Biochemist: The target is a glycosyltransferase from Weissella cibaria, with this sequence: MESDVMEFFINDVAVKRDSGGVYTVLESVYKSASANNGADSYTFLLGDVAFNDNHNVKVIKNVAMQKSYLRRIFFDWFSGAAIISKSKPDVYISMQNTAQIGLKKIPQFTYLHQPLPFQRTKKFSIFKKKERKMAFYQYVVGALIKGSLKFSNTKVIVQSQWLKNELVVRGLAKPNDIFVSFPKVKKISQIYQEQIVETEKVVFFFPSTAMVYKNHKVILEALSLLPKDIKRKIQIIFTLTESELINLTEIKSIPEEIVLTGRVNKQEVAEILSRSILIFPSYIETFGLPILEGKQIERPLIVADVPVLRESVSDYEDVQYFNPFDSRHLANIISDFVKNRTITRSVGFDEESGINTKLDNLLTLVKGEMSRHAKN

The starting design is a 65-residue minibinder: MKRYLDDSDIFKLEVAWGFAKAVFAVFGATEESREILREEFAELDPAGNPRLAELLRRFRRFVDQ

A model of the two together, with the target as the first chain:
Amino acid sequence: MESDVMEFFINDVAVKRDSGGVYTVLESVYKSASANNGADSYTFLLGDVAFNDNHNVKVIKNVAMQKSYLRRIFFDWFSGAAIISKSKPDVYISMQNTAQIGLKKIPQFTYLHQPLPFQRTKKFSIFKKKERKMAFYQYVVGALIKGSLKFSNTKVIVQSQWLKNELVVRGLAKPNDIFVSFPKVKKISQIYQEQIVETEKVVFFFPSTAMVYKNHKVILEALSLLPKDIKRKIQIIFTLTESELINLTEIKSIPEEIVLTGRVNKQEVAEILSRSILIFPSYIETFGLPILEGKQIERPLIVADVPVLRESVSDYEDVQYFNPFDSRHLANIISDFVKNRTITRSVGFDEESGINTKLDNLLTLVKGEMSRHAKN
Amino acid sequence: MKRYLDDSDIFKLEVAWGFAKAVFAVFGATEESREILREEFAELDPAGNPRLAELLRRFRRFVDQ
Repeated sequence: MESDVMEFFINDVAVKRDSGGVYTVLESVYKSASANNGADSYTFLLGDVAFNDNHNVKVIKNVAMQKSYLRRIFFDWFSGAAIISKSKPDVYISMQNTAQIGLKKIPQFTYLHQPLPFQRTKKFSIFKKKERKMAFYQYVVGALIKGSLKFSNTKVIVQSQWLKNELVVRGLAKPNDIFVSFPKVKKISQIYQEQIVETEKVVFFFPSTAMVYKNHKVILEALSLLPKDIKRKIQIIFTLTESELINLTEIKSIPEEIVLTGRVNKQEVAEILSRSILIFPSYIETFGLPILEGKQIERPLIVADVPVLRESVSDYEDVQYFNPFDSRHLANIISDFVKNRTITRSVGFDEESGINTKLDNLLTLVKGEMSRHAKN
Repeated sequence: MKRYLDDSDIFKLEVAWGFAKAVFAVFGATEESREILREEFAELDPAGNPRLAELLRRFRRFVDQ
């Protein structure tokens, strides 16, 4: 039997306690490492997060790196190779998009989850004041990410075939060095739909954070184009606070059709989604988890026509696509739902548990590739 | 902890310098950013390589303006 004992070095120093889905991935990896009953050992390089040492896990905390892009880029491009090599790990894993330059004999994997440098839908302009930060991340940080992939010989883990194809087309990695790992949802075998009482409003739902590329603005513009007789029949739910929406979109006042819930939990998302039409106008996404959730409980979808979201929808039939920059197109789709569709509530699933997604285990994927490499 | 540099580090230092220039151009040159850069380069030793020594000198001058 080959040596089964492996030493991992895992870098996720950028992740913060409030990083959302990225924190959830770290949590999953840490729990998988901690639950390992073999002799493998794991070193995590982290910032200020709630993960600590245990019998097979060592945590190195570096809050200064967590807080500073400058320190992280200098680590990734320059100083980190020596630090990582001193531990003599069998494999290095970056969970923060940028590979480590200079790891000569240590195999590495990079978990790439930042679509901004690779998407072709929006080019942010350094010459527009409001776009300057996004342009910096798209082009400057993006060039550093791309260079790290090209010059490190890393294997890359992505969440979509679309992102894999972009890496191949750009010559940043070979197809055999790119692995697709994205959430999967279970079919729920008892979904059925109750007829909605005629006095209820038609509910549209967009669960998202306050980021410009999530594109709440196109929904507000579409709403302003609707006739009053349509407007009085609809409700549009965002998971934002009032200040978040105003700061994001610069609207003068909140239309009465808009309901703002603020942050909601999994049970609340499932409840709202079960009685609504999902609108997902985002034009920059890793994979669009709400689309998978809507599919799982058989909801009508209205989705931005961009490649990654088409991949997430796949062969699901109850979908309408729209140009994410065409508010008239969206308004026409909304109006058609109000005029021509009976909207029902999906039932027969456990709202308390929420809608479950299953992520591939990152460590299992890496171990599998390391075993395949060792047998060569 | 000192890090002794060699010819393979020239390209990496040029990339690091280009990134620092872009940060200063877009976000401004803050004293926090300058101190971070000083700290990152404090332990680098050109190990008698004149090209590396010149590159480090130019970079430190850039950081200090």

Where do they meet?

Structural biologist: All structures and binding outcomes here are computed predictions, not measurements. The site is largely helical and hydrophobic. The binder's first helix runs from the target's W77 and F78 to its F136, V140 and L144, while the second helix covers the target's L70, R71 and F74. Each candidate is compared with the parent, meaning the best design so far.

Biochemist: What does S33N do, in the binder's second helix?

Structural biologist: Predicted binding is essentially unchanged, so the parent stays. Serine only grazes the target's L70. The longer asparagine rests against it, but the added contact brings no evident benefit.

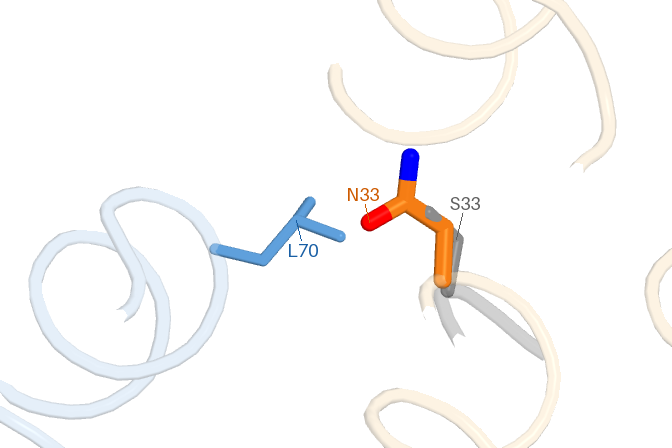
S33N is shown near the target's L70, with the old side chain gray, the new one orange and the target residue blue. The close-ups each come from a single predicted structure, whose polar contacts are dashed; the text counts only contacts that most of the models share.

Biochemist: And L37Y, a turn further along?

Structural biologist: That candidate scores below the parent. Leucine lies against the target's L70 and F74, and a larger ring with a polar tip may suit that greasy spot poorly. The variant cannot be placed reliably, so its contacts are unknown.

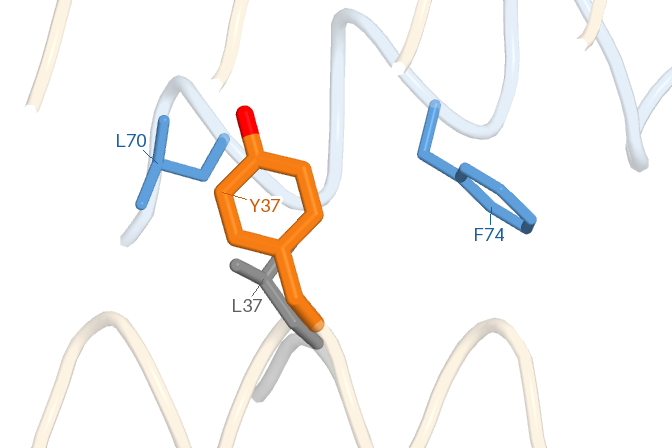
L37Y is shown with the target's L70 and F74.

Biochemist: How about E39Y, on the same helix?

Structural biologist: It is predicted to weaken binding. Glutamate forms a salt bridge with the target's R71, which neutral tyrosine cannot do. Losing that pairing is the likely cause, although the variant's binding mode is uncertain.

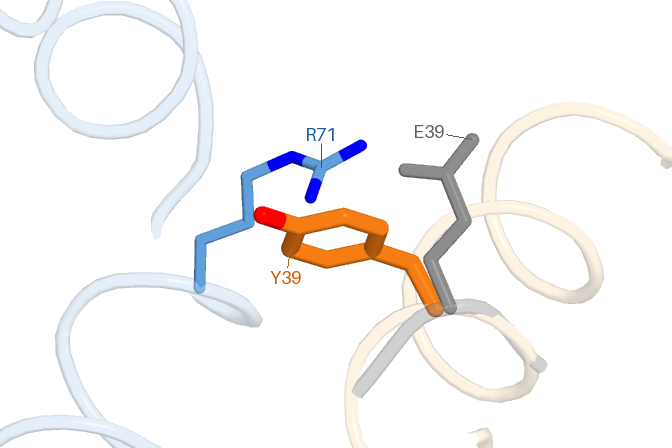
E39Y is shown by the target's R71, with the variant overlaid on the parent's pose.

Biochemist: What happens with F41Y, also in the second helix?

Structural biologist: Predicted binding is reduced. Phenylalanine touches the target's F74, and tyrosine adds a hydroxyl that may be costly to bury. No dependable arrangement emerges to check that idea.

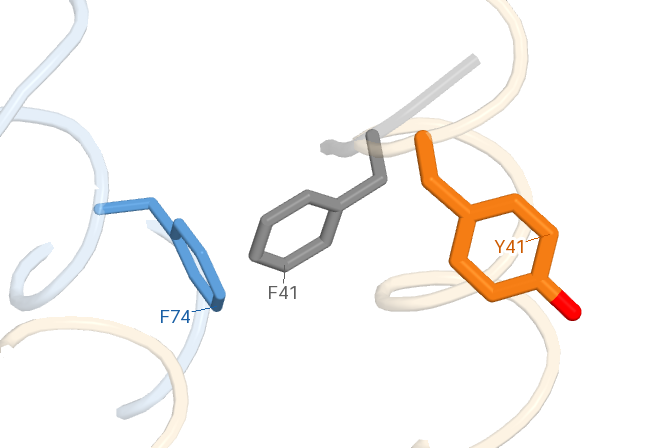
F41Y is shown beside the target's F74.

Biochemist: And L44V, in the loop after that helix?

Structural biologist: This substitution is predicted to diminish binding. Leucine reaches the target's F78, and the shorter valine may fall short, though the modelled complex is too uncertain to tell.

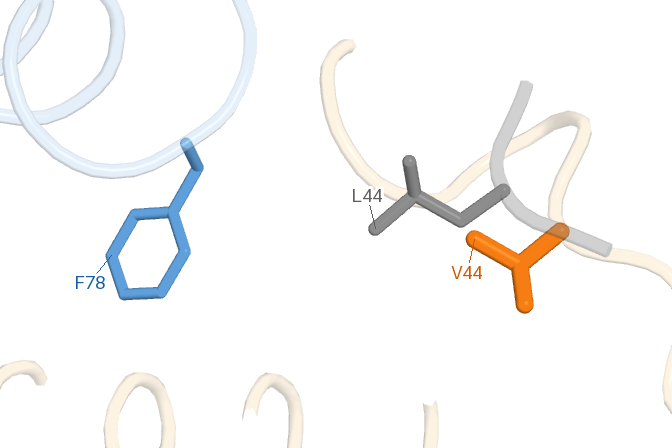
L44V is shown with the target's F78.

Biochemist: What about R3F, in the binder's opening loop?

Structural biologist: It scores about level with the parent and is not kept. Arginine leans on the target's F78 and hydrogen-bonds to its backbone, whereas phenylalanine meets the target's S79 and A82. Elsewhere, the binder's K12, A16 and A22 gain contact with the target's W77, F78 and F136 respectively, while the binder's D9 leaves F78. The gains and losses may cancel.

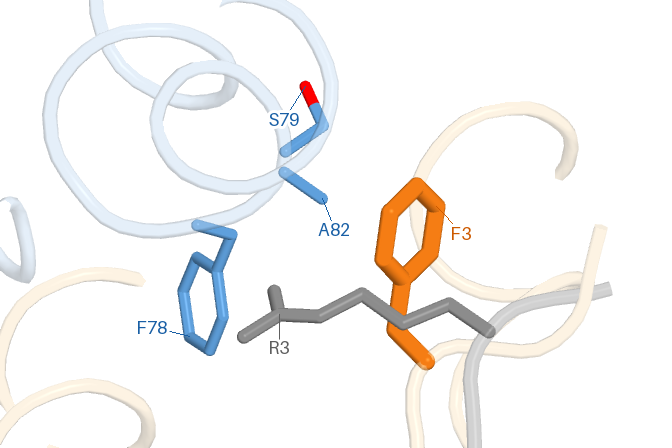
R3F is shown with the target's F78, S79 and A82.

Biochemist: How does E43R fare, in the second helix?

Structural biologist: It is predicted to strengthen binding, and this candidate becomes the parent. Glutamate has no consistent partner on the target, and arginine sits near the target's R71, a like charge, so the local contacts do not explain the gain. The effect may be indirect: the binder's K12 now touches the target's W77 and hydrogen-bonds to its backbone, and the binder's A16 gains the target's F78 as D9 loses it.

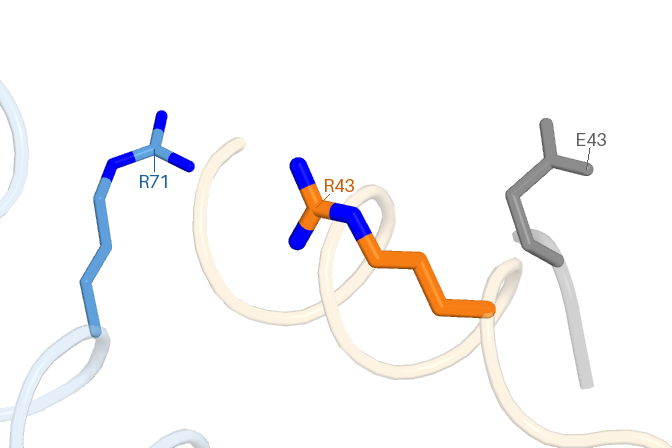
E43R is shown near the target's R71.

Biochemist: And I36R, earlier in that helix?

Structural biologist: The candidate scores far below the parent. Isoleucine nestles against the target's L70 and R71. Arginine would bring a charge next to a hydrophobic side chain and another positive one, a plausible penalty, though the variant has no trustworthy placement.

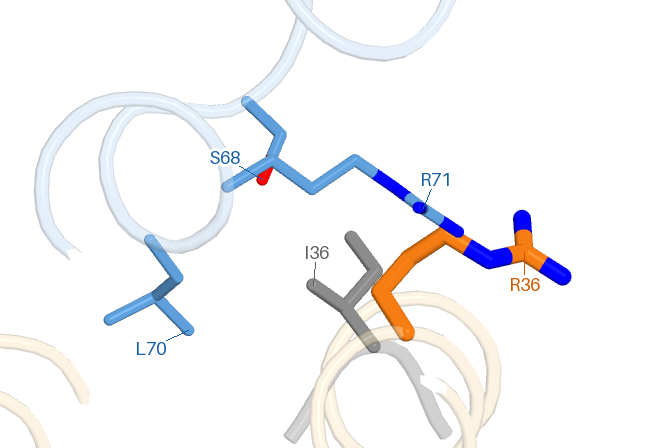
I36R is shown with the target's S68, L70 and R71.

Biochemist: What does R3Y do in the opening loop?

Structural biologist: It is predicted to boost binding greatly, and joins E43R in the parent. Tyrosine gives up arginine's hydrogen bond to the target's F78 backbone, but lies against both F78 and S79. Phenylalanine here loses F78, so a ring that stays on it may be what helps. The two are tried in different parents, however, so the hydroxyl alone cannot take the credit.

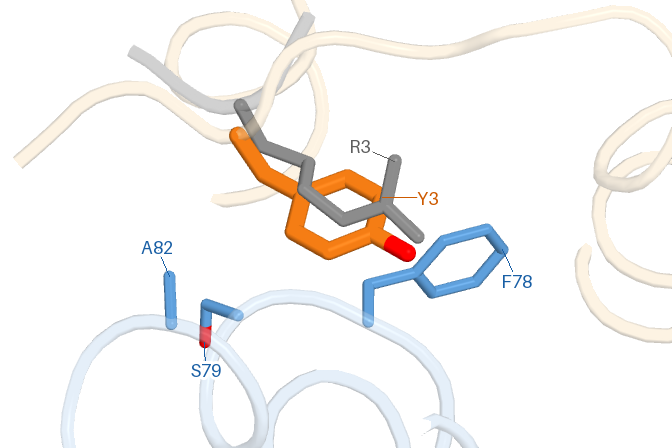
R3Y is shown with the target's F78, S79 and A82.

Biochemist: How about I36W, in the second helix?

Structural biologist: Predicted binding is sharply reduced. Tryptophan keeps isoleucine's contacts with the target's L70 and R71 and adds F74, which the binder's F59 also reaches. But the binder's Y3 loses the target's F78, K12 loses its hydrogen bond to W77, and A22 loses F136. The bulky ring may shift the whole binder. Together with the arginine result, this suggests that the position needs a compact hydrophobic residue.

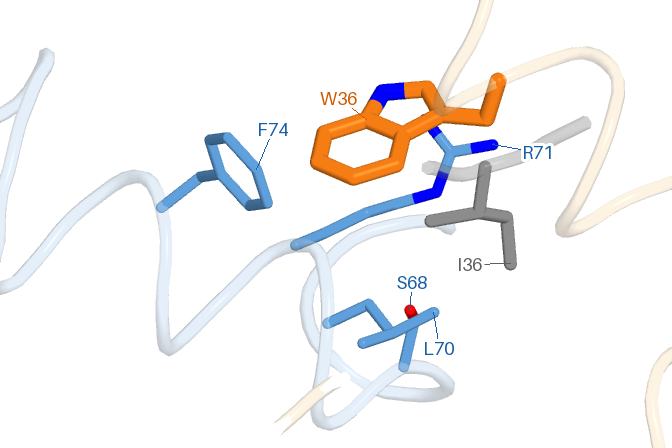
I36W is shown with the target's S68, L70, R71 and F74.

Biochemist: And L13I, in the first helix?

Structural biologist: There is no appreciable change in predicted binding, so leucine stays. Both isomers touch the target's F78, which seems to tolerate either shape. The binder's L44 and F59 also pick up the target's F74, to no clear advantage.

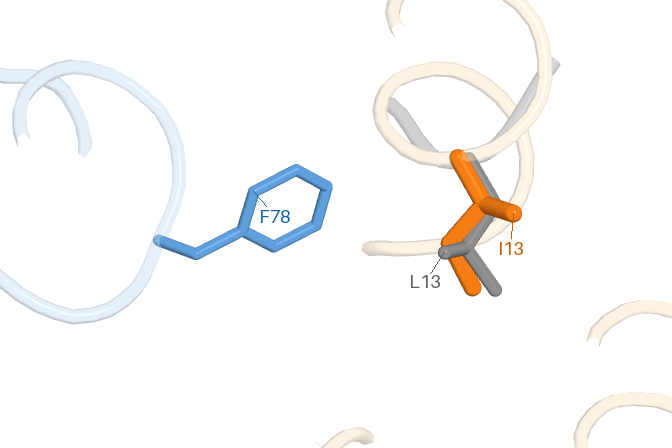
L13I is shown beside the target's F78.

Biochemist: What about F41I, in the second helix?

Structural biologist: This candidate scores above the parent and replaces it. Like phenylalanine, isoleucine contacts the target's F74, and the binder's L44 and F59 now join it there. A smaller nonpolar residue may let the binder settle around that ring, which also fits the earlier decline with tyrosine. Still, L13I brings the same extra contacts without a gain, so they are not the whole explanation.

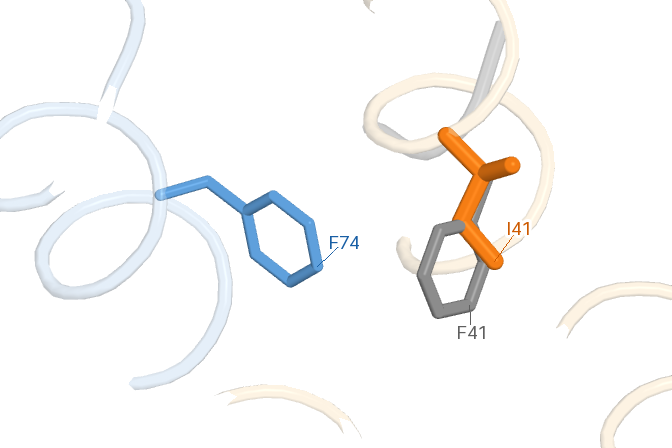
F41I is shown beside the target's F74.

Biochemist: And E40L, next door?

Structural biologist: It is predicted to diminish binding. Glutamate lies against the target's R71 and F74 and forms a salt bridge with R71, while leucine touches L70 and F74. The binder's Y3 moves from the target's F78 to F74, and its R43 gains F74 as its L37 and F59 lose it. The new nonpolar contacts apparently fail to repay the lost charge pair and the rearrangement.

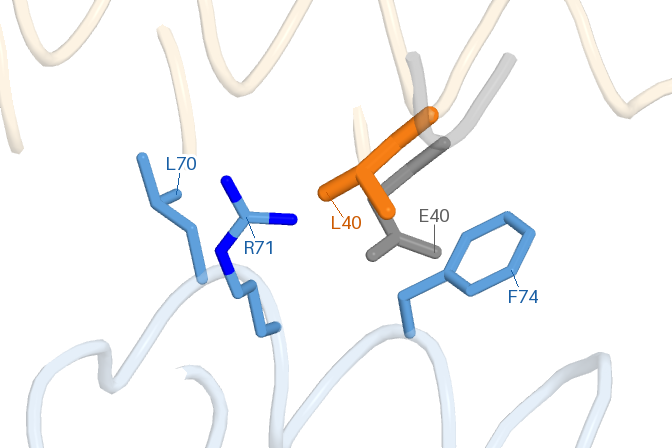
E40L is shown with the target's L70, R71 and F74.

Biochemist: How does V26F do, in the first helix?

Structural biologist: It scores roughly the same as the parent, which keeps valine. Both residues touch the target's F136, but phenylalanine trades the target's R132 for I126, seemingly an even exchange.

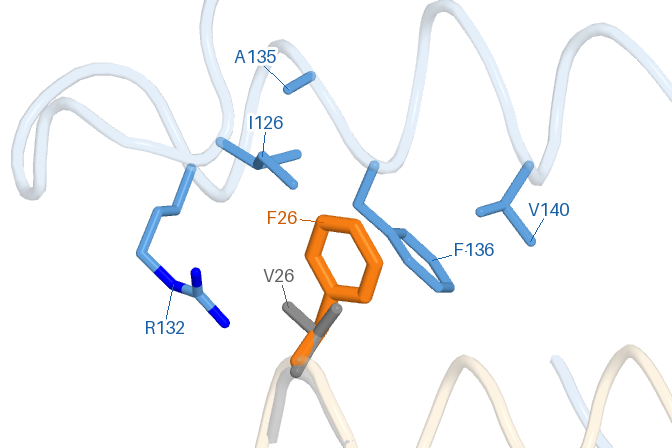
V26F is shown with the target's I126, R132, A135, F136 and V140.

Biochemist: What about F59R, in the third helix?

Structural biologist: The substitution is predicted to weaken binding. Phenylalanine helps cover the target's F74, whereas arginine makes no lasting contact with the target. A charged side chain probably leaves that hydrophobic cluster incomplete.

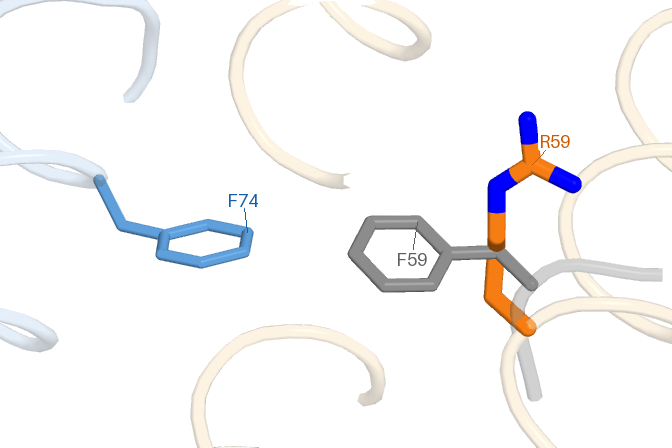
F59R is shown with the target's F74.

Biochemist: And F19I, in the middle of the first helix?

Structural biologist: Predicted binding is about unchanged, and phenylalanine stays. Its ring spans the target's Y69, L70, I73, F136, V140 and L144. Isoleucine retains only L144, while the binder's V23 gains L70. The contacts do not explain why losing so much costs so little.

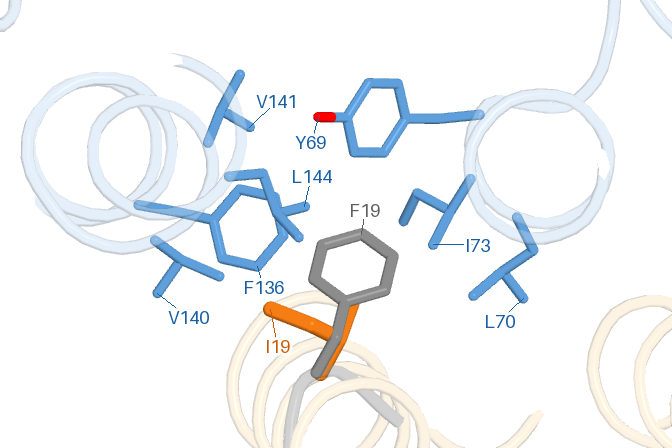
F19I is shown with the target's Y69, L70, I73, F136, V140, V141 and L144.

Biochemist: Which design comes out best overall?

Structural biologist: The one carrying R3Y, F41I and E43R. It scores far above the start, and its interface is predicted with confidence. Its sequence is: MKYYLDDSDIFKLEVAWGFAKAVFAVFGATEESREILREEIARLDPAGNPRLAELLRRFRRFVDQ

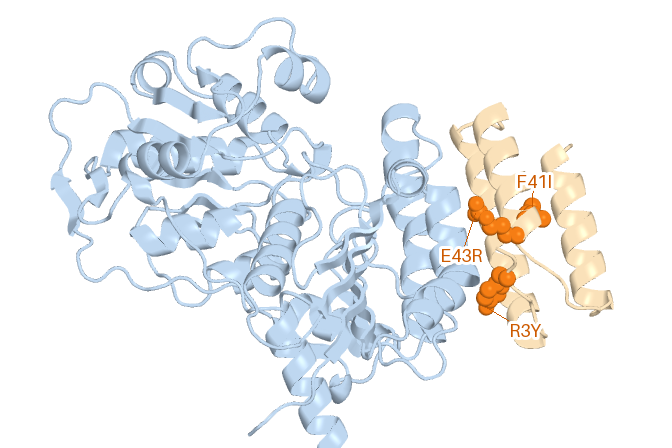
The whole final complex is shown with the target pale blue, the binder pale orange and the side chains of R3Y, F41I and E43R as orange spheres.

Biochemist: So what does this target want from a binder?

Structural biologist: The predictions favor close-fitting cover for its aromatic residues. Around the target's F78, they favor tyrosine at binder position 3 and leucine over valine at 44, with the binder's K12 hydrogen-bonding to the neighboring W77 backbone. Around the target's F74, they favor the binder's nonpolar L37, I41 and F59. The target's R71 is best met by glutamates at 39 and 40, with a compact isoleucine at 36. Arginine is preferred to glutamate at 43, for unclear reasons.

The first helix covers the target's F136, V140 and L144, and tolerates the hydrophobic swaps tried at 13, 19 and 26. The predictions argue against arginine or tryptophan at 36, tyrosine at 37 or 41, arginine at 59, and giving up either salt bridge to R71.